Biochemist: Which surface of repressor protein cI does this 89-residue minibinder cover?

Target: MDKKQRDIMAGRFIIDGSIGDRIQALRKELQLTQRDLAKLLRVSHVTISQWENSESEPKGGNLISLSFALNCSPTHLMYGIDFDKVDSEIQPNTLCIRYPVLTHAQAANLEKPLDVNALKNIDLWFESDAPLLGDGFWTRVNNDSMTAPLGLSIPEGTYALFDTCREAVSGDLVIAKLSGANEATFKKYVVDAGEKYLKGLNPAWPMFVIKDDYEIIGVAVETKLRLV

Starting binder: MSRRRRRRRRRERLEREIDYLLEQLDDRLEEFHERLAELREERGGDPIVIDFADLRDDFPYWVIREFVFIYRIMAVIARLIQELEEEED

Computed backbone of the complex, before any changes:
């Protein structure tokens, strides 16, 4: 195994070259003209030429469709990176990422999008291999509103990890800020007959009907309870 | 509900999810590439090296984080597009 293959297996890559050069190289390998590729993507051949010459870049669905048409991954197309040759322990979907532990007040005042590098004076960080789609944070459950008599129960003292880049759907557990509140609240998000609700898993806590006076900060993806 | 109506609702859900993720992807790529250009300039224009196995070297950890998030979003979009195309068949 040569040095380049060892580097790739170990997950080490040099980002060089351009997306345009990779588009052209892959197109020519498939023996497609620019017009052939344009037909497959339902774009003009001028668009293909502009991408290959770096006069513009493919965006959105064109980037993904281009990767399909050229039989490559989007990360190969964009950066020349292929994970199929990397050690199975060094895969992006299984990497542990560190996320800060925030108070409910800190969570309520986050800027969007969350940039954890801009946060100051964070004492505690936990790792997770959960497949968040963007930055997230842990918060420590500070009451019994999510303590349930049956089923899923998240007792006080549990750390919950929230993905700030995931769209909430009915049934998700979320951290949300109600208008005028100085602290975020951890609740179950429910949509029923067009009405939206935030409710605790603890039936002793009141349910809130919400309209346009709230913000969902993040969707819970994992919990951790330290016993020692 | 009829078979055709169930397929239409599933297709609409997939389309909404794809649109949401494409917006997130475009925003993240724009910011990521701006920050990479700044990093490359700070390093005298040298190519960026990404090392997923050793985060303790001089390589900035934020590059790994952003790449991982972009990778995950792209993988989900690709899977959803394939599901949408299977519904059309």
């Amino acid at each position: 195994m040569d040095k380049k293959q060892r580097d790739i297996m170990a997950g080490r890559f040099i980002i060089d070259g351009s997306i345009g050069d990779r588009i052209q190289a892959l197109r020519k390998e498939l023996q497609l003209t620019q017009r052939d590729l344009a037909k497959l993507l339902r774009v003009s051949h001028v668009t293909i030429s502009q991408w290959e010459n770096s006069e513009s870049e493919p965006k959105g669905g064109n980037l993904i469709s281009l990767s399909f048409a050229l039989n490559c991954s989007p990360t190969h197309l964009m950066y020349g990176i292929d994970f199929d040759k990397v050690d199975s322990e060094i895969q992006p979907n299984t990497l542990c990422i560190r996320y800060p532990v925030l108070t409910h007040a800190q969570a309520a005042n986050l800027e969007k999008p969350l940039d954890v590098n801009a946060l100051k004076n964070i004492d505690l960080w936990f790792e997770s291999d959960a497949p968040l789609l963007g930055d997230g944070f842990w918060t420590r459950v500070n009451n019994d509103s999510m303590t349930a008599p049956l089923g899923l129960s998240i007792p006080e003292g549990t750390y919950a990890l929230f993905d700030t880049c995931r769209e909430a759907v009915s049934g998700d557990l979320v951290i949300a800020k109600l208008s005028g509140a100085n602290e975020a609240t951890f609740k179950k998000y429910v949509v029923d007959a067009g009405e939206k609700y935030l409710k605790g898993l603890n039936p002793a806590w009141p349910m809130f009907v919400i309209k346009d006076d709230y913000e969902i900060i993040g969707v819970a993806v994992e919990t951790k309870l330290r016993l020692v | 509900m009829s078979r055709r109506r169930r397929r239409r609702r599933r297709r609409e859900r997939l389309e909404r999810e794809i649109d949401y993720l494409l917006e997130q992807l475009d925003d993240r790529l724009e910011e990521f590439h701006e920050r990479l250009a700044e990093l490359r300039e700070e390093r005298g224009g040298d190519p960026i090296v990404i090392d997923f196995a050793d985060l303790r070297d001089d390589f900035p950890y934020w590059v790994i984080r952003e790449f991982v998030f972009i990778y995950r979003i792209m993988a989900v979009i690709a899977r959803l597009i394939q599901e949408l195309e299977e519904e059309e068949d």

Structural biologist: The binder's two helices lie across a largely hydrophobic face that includes target I64, F68, M78, Y79 and F83, and reach the loop from P131 to D135. A short binder strand pairs with the target strand around F13. All structures and outcomes here are computed, not measured. Each trial is compared with the reference, the best design so far.

Biochemist: Does L29N+F67R give the target a stronger partner?

Structural biologist: No, a far weaker one is predicted. Binder L29 in helix 1 loses target M78, binder F67 in helix 2 loses target T75, Y79, I81 and F83, and the pose shifts. Polar replacements probably suit this greasy patch poorly, though neither change is isolated.

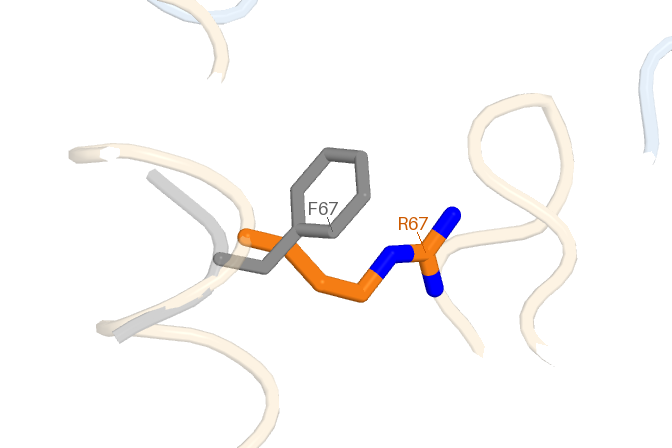
F67R, with the old binder laid onto the new pose, old side chain gray and new orange; target residues, blue elsewhere, are too distant to draw. Each close-up shows one of several predicted models, with close polar atoms joined by dashes; the description keeps to bonds found in a majority of the models.

Biochemist: Tell me whether E31I+I50E affects binding.

Structural biologist: It seems to: predicted binding weakens. Binder position 31 has no steady contact either way. On the binder strand, E50 keeps the backbone hydrogen bond to target F13 but loses isoleucine's contact with target I15. That lost packing is the likelier cause.

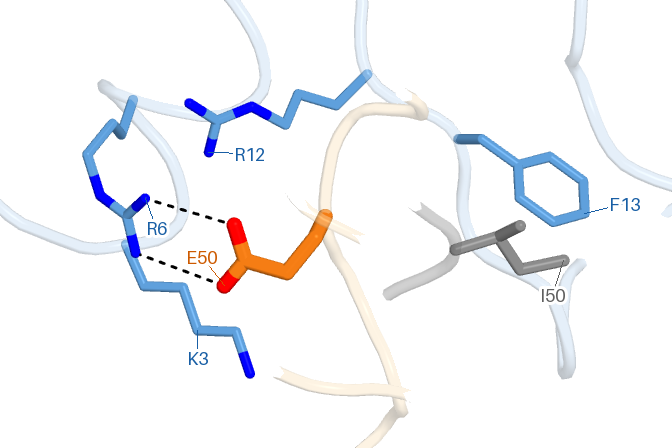
I50E near target R12 and F13, with the old binder laid onto the new pose.

Biochemist: How would L22I change engagement with the target?

Structural biologist: Modelled engagement stays about the same, so the reference stands. In binder helix 1, leucine rests against target G60 and G61, isoleucine against G60 alone. Either shape apparently serves.

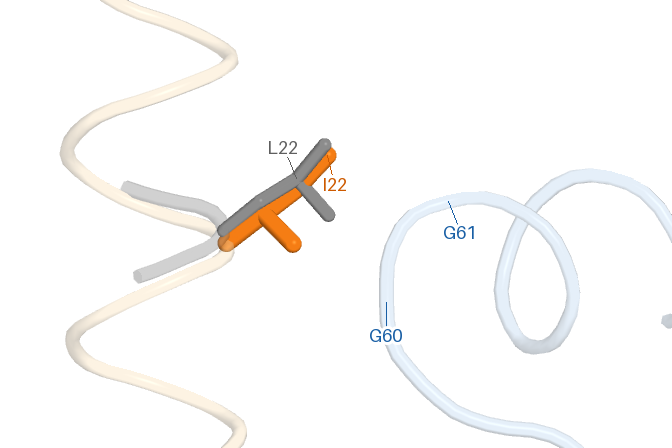
L22I beside target G60 and G61.

Biochemist: Would you keep L29I+R56P or drop it?

Structural biologist: Keep it as the new reference; predicted binding improves. Binder I29 only grazes target L63, M78 and Y79, and loop position 56 has no steady contact before or after. Elsewhere, binder F32 and L36 gain target I15, and binder R40 reaches target D16. Proline may stiffen the loop, but neither change can be credited alone.

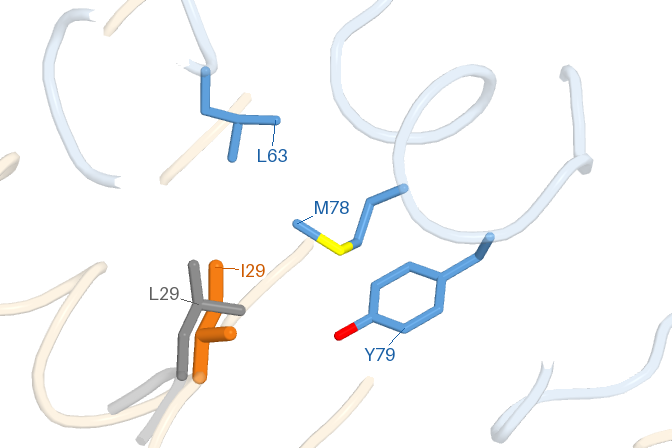
L29I beside target L63, M78 and Y79.

Biochemist: Does F32M make a stronger partner?

Structural biologist: No, a weaker one in the prediction. From binder helix 1, F32 bridges target I15 and Y79, while methionine reaches only Y79. Neighboring binder H33 also loses its hydrogen bond to Y79. The broad ring seems better at spanning the gap.

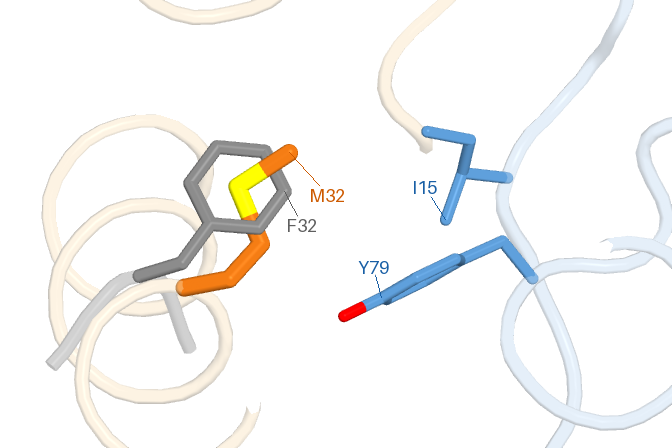
F32M with target I15 and Y79.

Biochemist: Tell me whether F52V affects binding.

Structural biologist: It appears to: computed binding weakens. Just past the binder strand, F52 nestles among target F13, F83, I90 and L95. Valine keeps F13 and gains a backbone hydrogen bond to target G11, but is probably too short to fill the pocket.

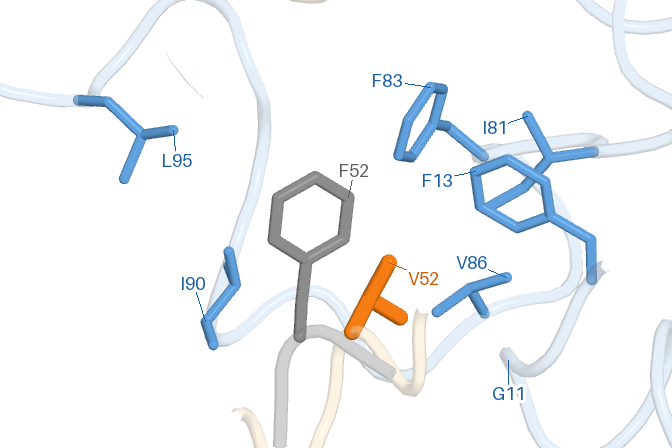
F52V among target G11, F13, F83, I90 and L95.

Biochemist: What would E17R do to engagement?

Structural biologist: It leaves predicted engagement essentially unchanged. Binder E17, in helix 1, has no steady partner, and arginine merely brushes target E167. The opposite charges presumably meet too loosely to matter.

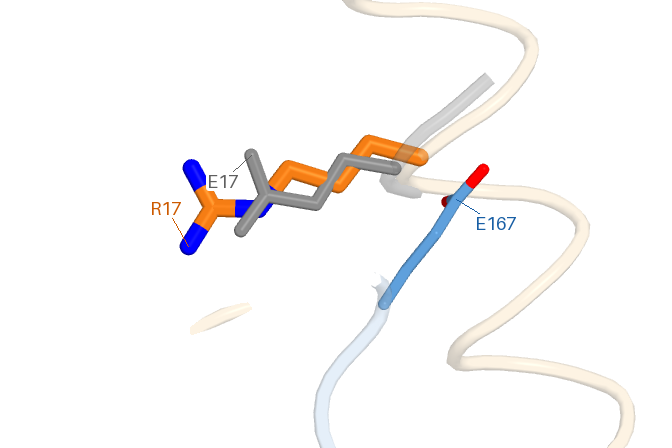
E17R near target E167.

Biochemist: Keep or drop Y61K+R72M?

Structural biologist: Either way; expected binding hardly shifts, so the reference stays. Binder Y61 only skims target C96, I97 and R98, and lysine holds no steady contact. Also in helix 2, M72 retains target P131 but gives up arginine's hydrogen bond to the target L132 backbone. That bond looks dispensable, unless new contacts from binder F52 compensate.

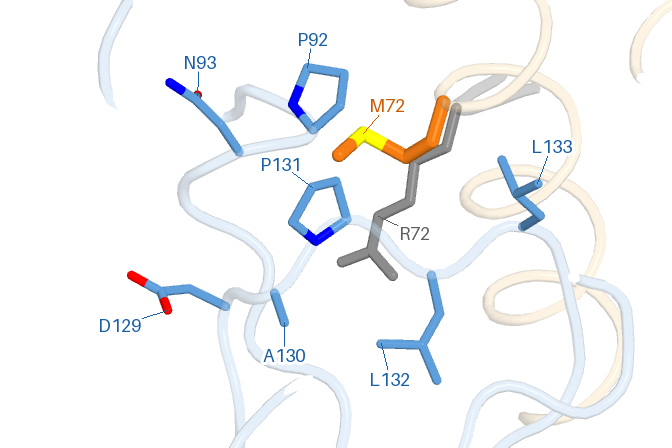
R72M near target P131, L132 and L133.

Biochemist: Is I48W a stronger partner for the target?

Structural biologist: No, it is predicted to be weaker. Binder I48, just before the strand, lies against target I15 and D16 and hydrogen-bonds to both through its backbone. Tryptophan keeps only glancing contact, and the salt bridge from binder R40 to target D16 goes too. Its bulk probably pries this edge apart.

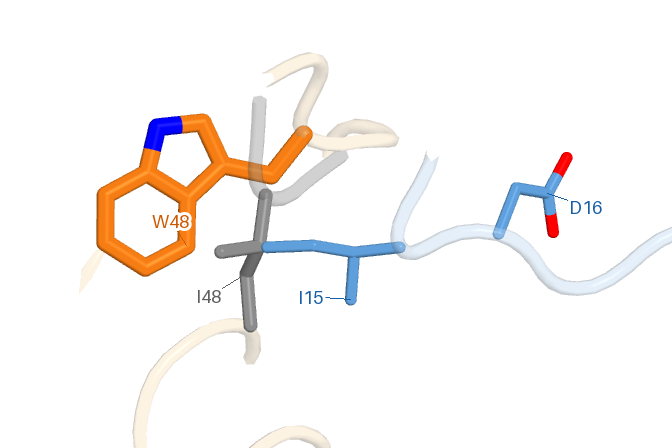
I48W beside target I15 and D16.

Biochemist: Tell me whether Y71W affects binding.

Structural biologist: It seems to: modelled binding weakens greatly. In binder helix 2, tryptophan keeps tyrosine's contacts with target T75, F83 and P92 and adds Q91 and L95. However, binder P47, I48 and D51 lose contacts along the target strand. The larger ring may fit only by disturbing the rest of the interface.

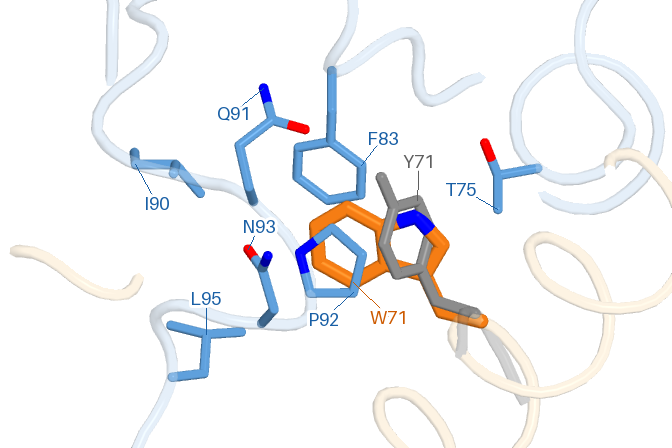
Y71W among target T75, F83, Q91, P92 and L95.

Biochemist: How would Y71H change engagement?

Structural biologist: It strengthens predicted engagement and becomes the reference. Binder H71 still touches target T75, F83 and P92, and adds a hydrogen bond to T75. Binder A53 also gains a backbone bond to target A10. A compact ring with polar nitrogens seems well matched to the threonine hydroxyl.

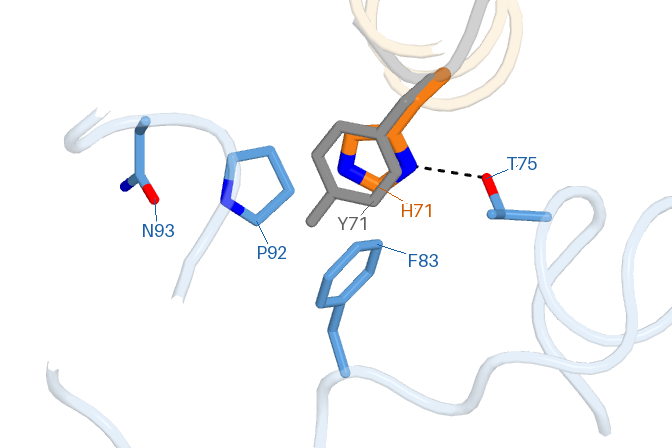
Y71H with target T75, F83 and P92.

Biochemist: Would you keep A78M?

Structural biologist: Either way; computed binding stays about level, and the reference keeps alanine. From binder helix 2, alanine touches target F68, and methionine adds target I64 and P74. The contacts don't explain why this brings no gain.

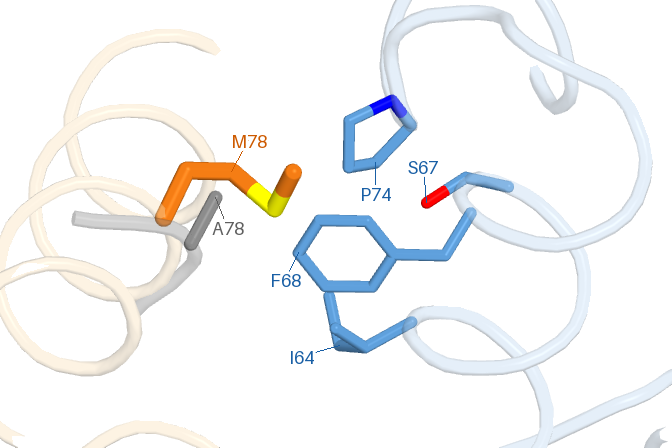
A78M near target I64, F68 and P74.

Biochemist: Does F69N give the target a stronger partner?

Structural biologist: No, the prediction is a weaker one. Binder F69, in helix 2, covers target I97 and the loop from L132 to D135. Asparagine trades all that for a hydrogen bond to target Y99, which apparently cannot replace the ring's packing.

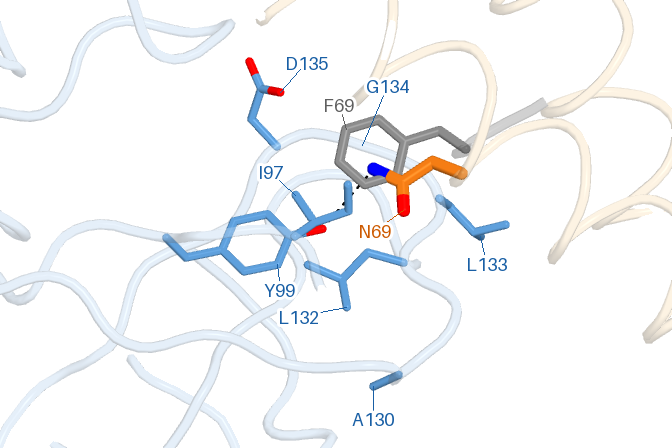
F69N near target I97, Y99 and L132 to D135.

Biochemist: Tell me whether L25H affects binding.

Structural biologist: It appears to: predicted binding falls sharply. Binder L25 only lightly touches target L63 and I64, and histidine has no steady contact. Further along helix 1, binder F32, H33 and R40 lose contacts with target I15, Y79 and D16, respectively. Leucine may help seat the helix, a role its sparse contacts would understate.

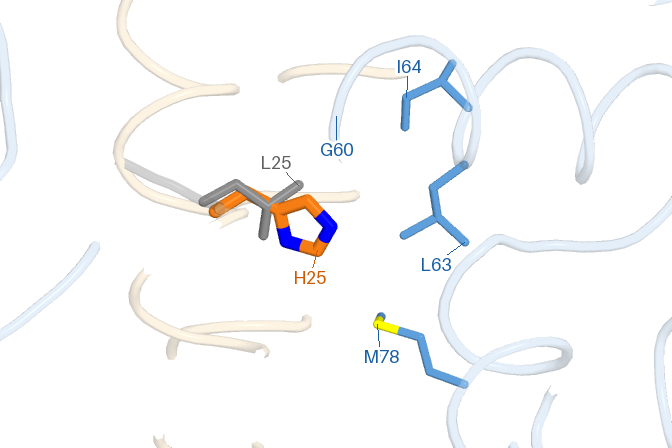
L25H near target L63, I64 and M78.

Biochemist: What would I50H do to engagement?

Structural biologist: It weakens modelled engagement greatly. Binder I50 hydrogen-bonds to the target F13 backbone and sits against F13 and I15. Histidine loses that bond and only grazes target R12, F13 and I14. Together with the glutamate variant, this suggests a need for a hydrophobic, strand-favoring side chain.

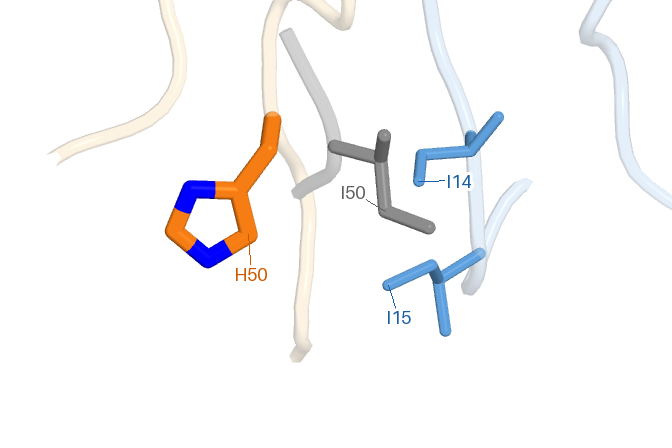
I50H near target I14 and I15, with the old binder laid onto the new pose.

Biochemist: Keep or drop E17R+F69N?

Structural biologist: Drop it; predicted binding suffers. Binder R17 again just brushes target E167. Binder N69 now touches target G134 and hydrogen-bonds to D135, but loses I97, L132 and L133. Since E17R alone is neutral and F69N alone is weaker, the missing ring is the likely cause.

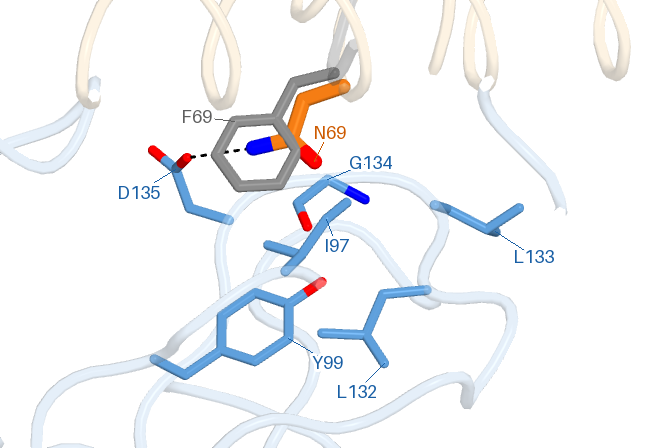
F69N, from the paired change, near target I97, L133, G134 and D135.

Biochemist: Which design comes out best overall?

Structural biologist: The one carrying L29I+R56P+Y71H. It is predicted to bind far better than the start, with a confidently modelled interface.

Final binder: MSRRRRRRRRRERLEREIDYLLEQLDDRIEEFHERLAELREERGGDPIVIDFADLPDDFPYWVIREFVFIHRIMAVIARLIQELEEEED

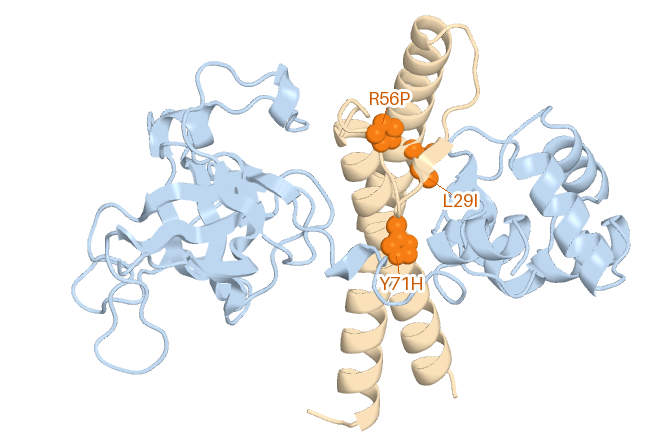
The final complex, target pale blue and binder pale orange, with side chains that differ from the start as orange spheres.

Biochemist: So what does this target want from a binder?

Structural biologist: The predictions favor backbone pairing along target F13 to I15, with isoleucine at binder 48 and 50. They favor phenylalanine at binder 32 to bridge target I15 and Y79, at 52 for the pocket by target F13 and F83, and at 69 against the target loop around L133. Binder 71 does best with a small ring that hydrogen-bonds to target T75. Leucine is preferred at binder 25, and hydrophobic side chains probably belong at 29 and 67, though those were changed only alongside other positions.

Avoid polar replacements at these hydrophobic sites, a short side chain at binder 52, and tryptophan at 48 or 71. Binder 17, 22, 61, 72 and 78 tolerate the changes tried, and touching more target residues does not by itself improve predicted binding.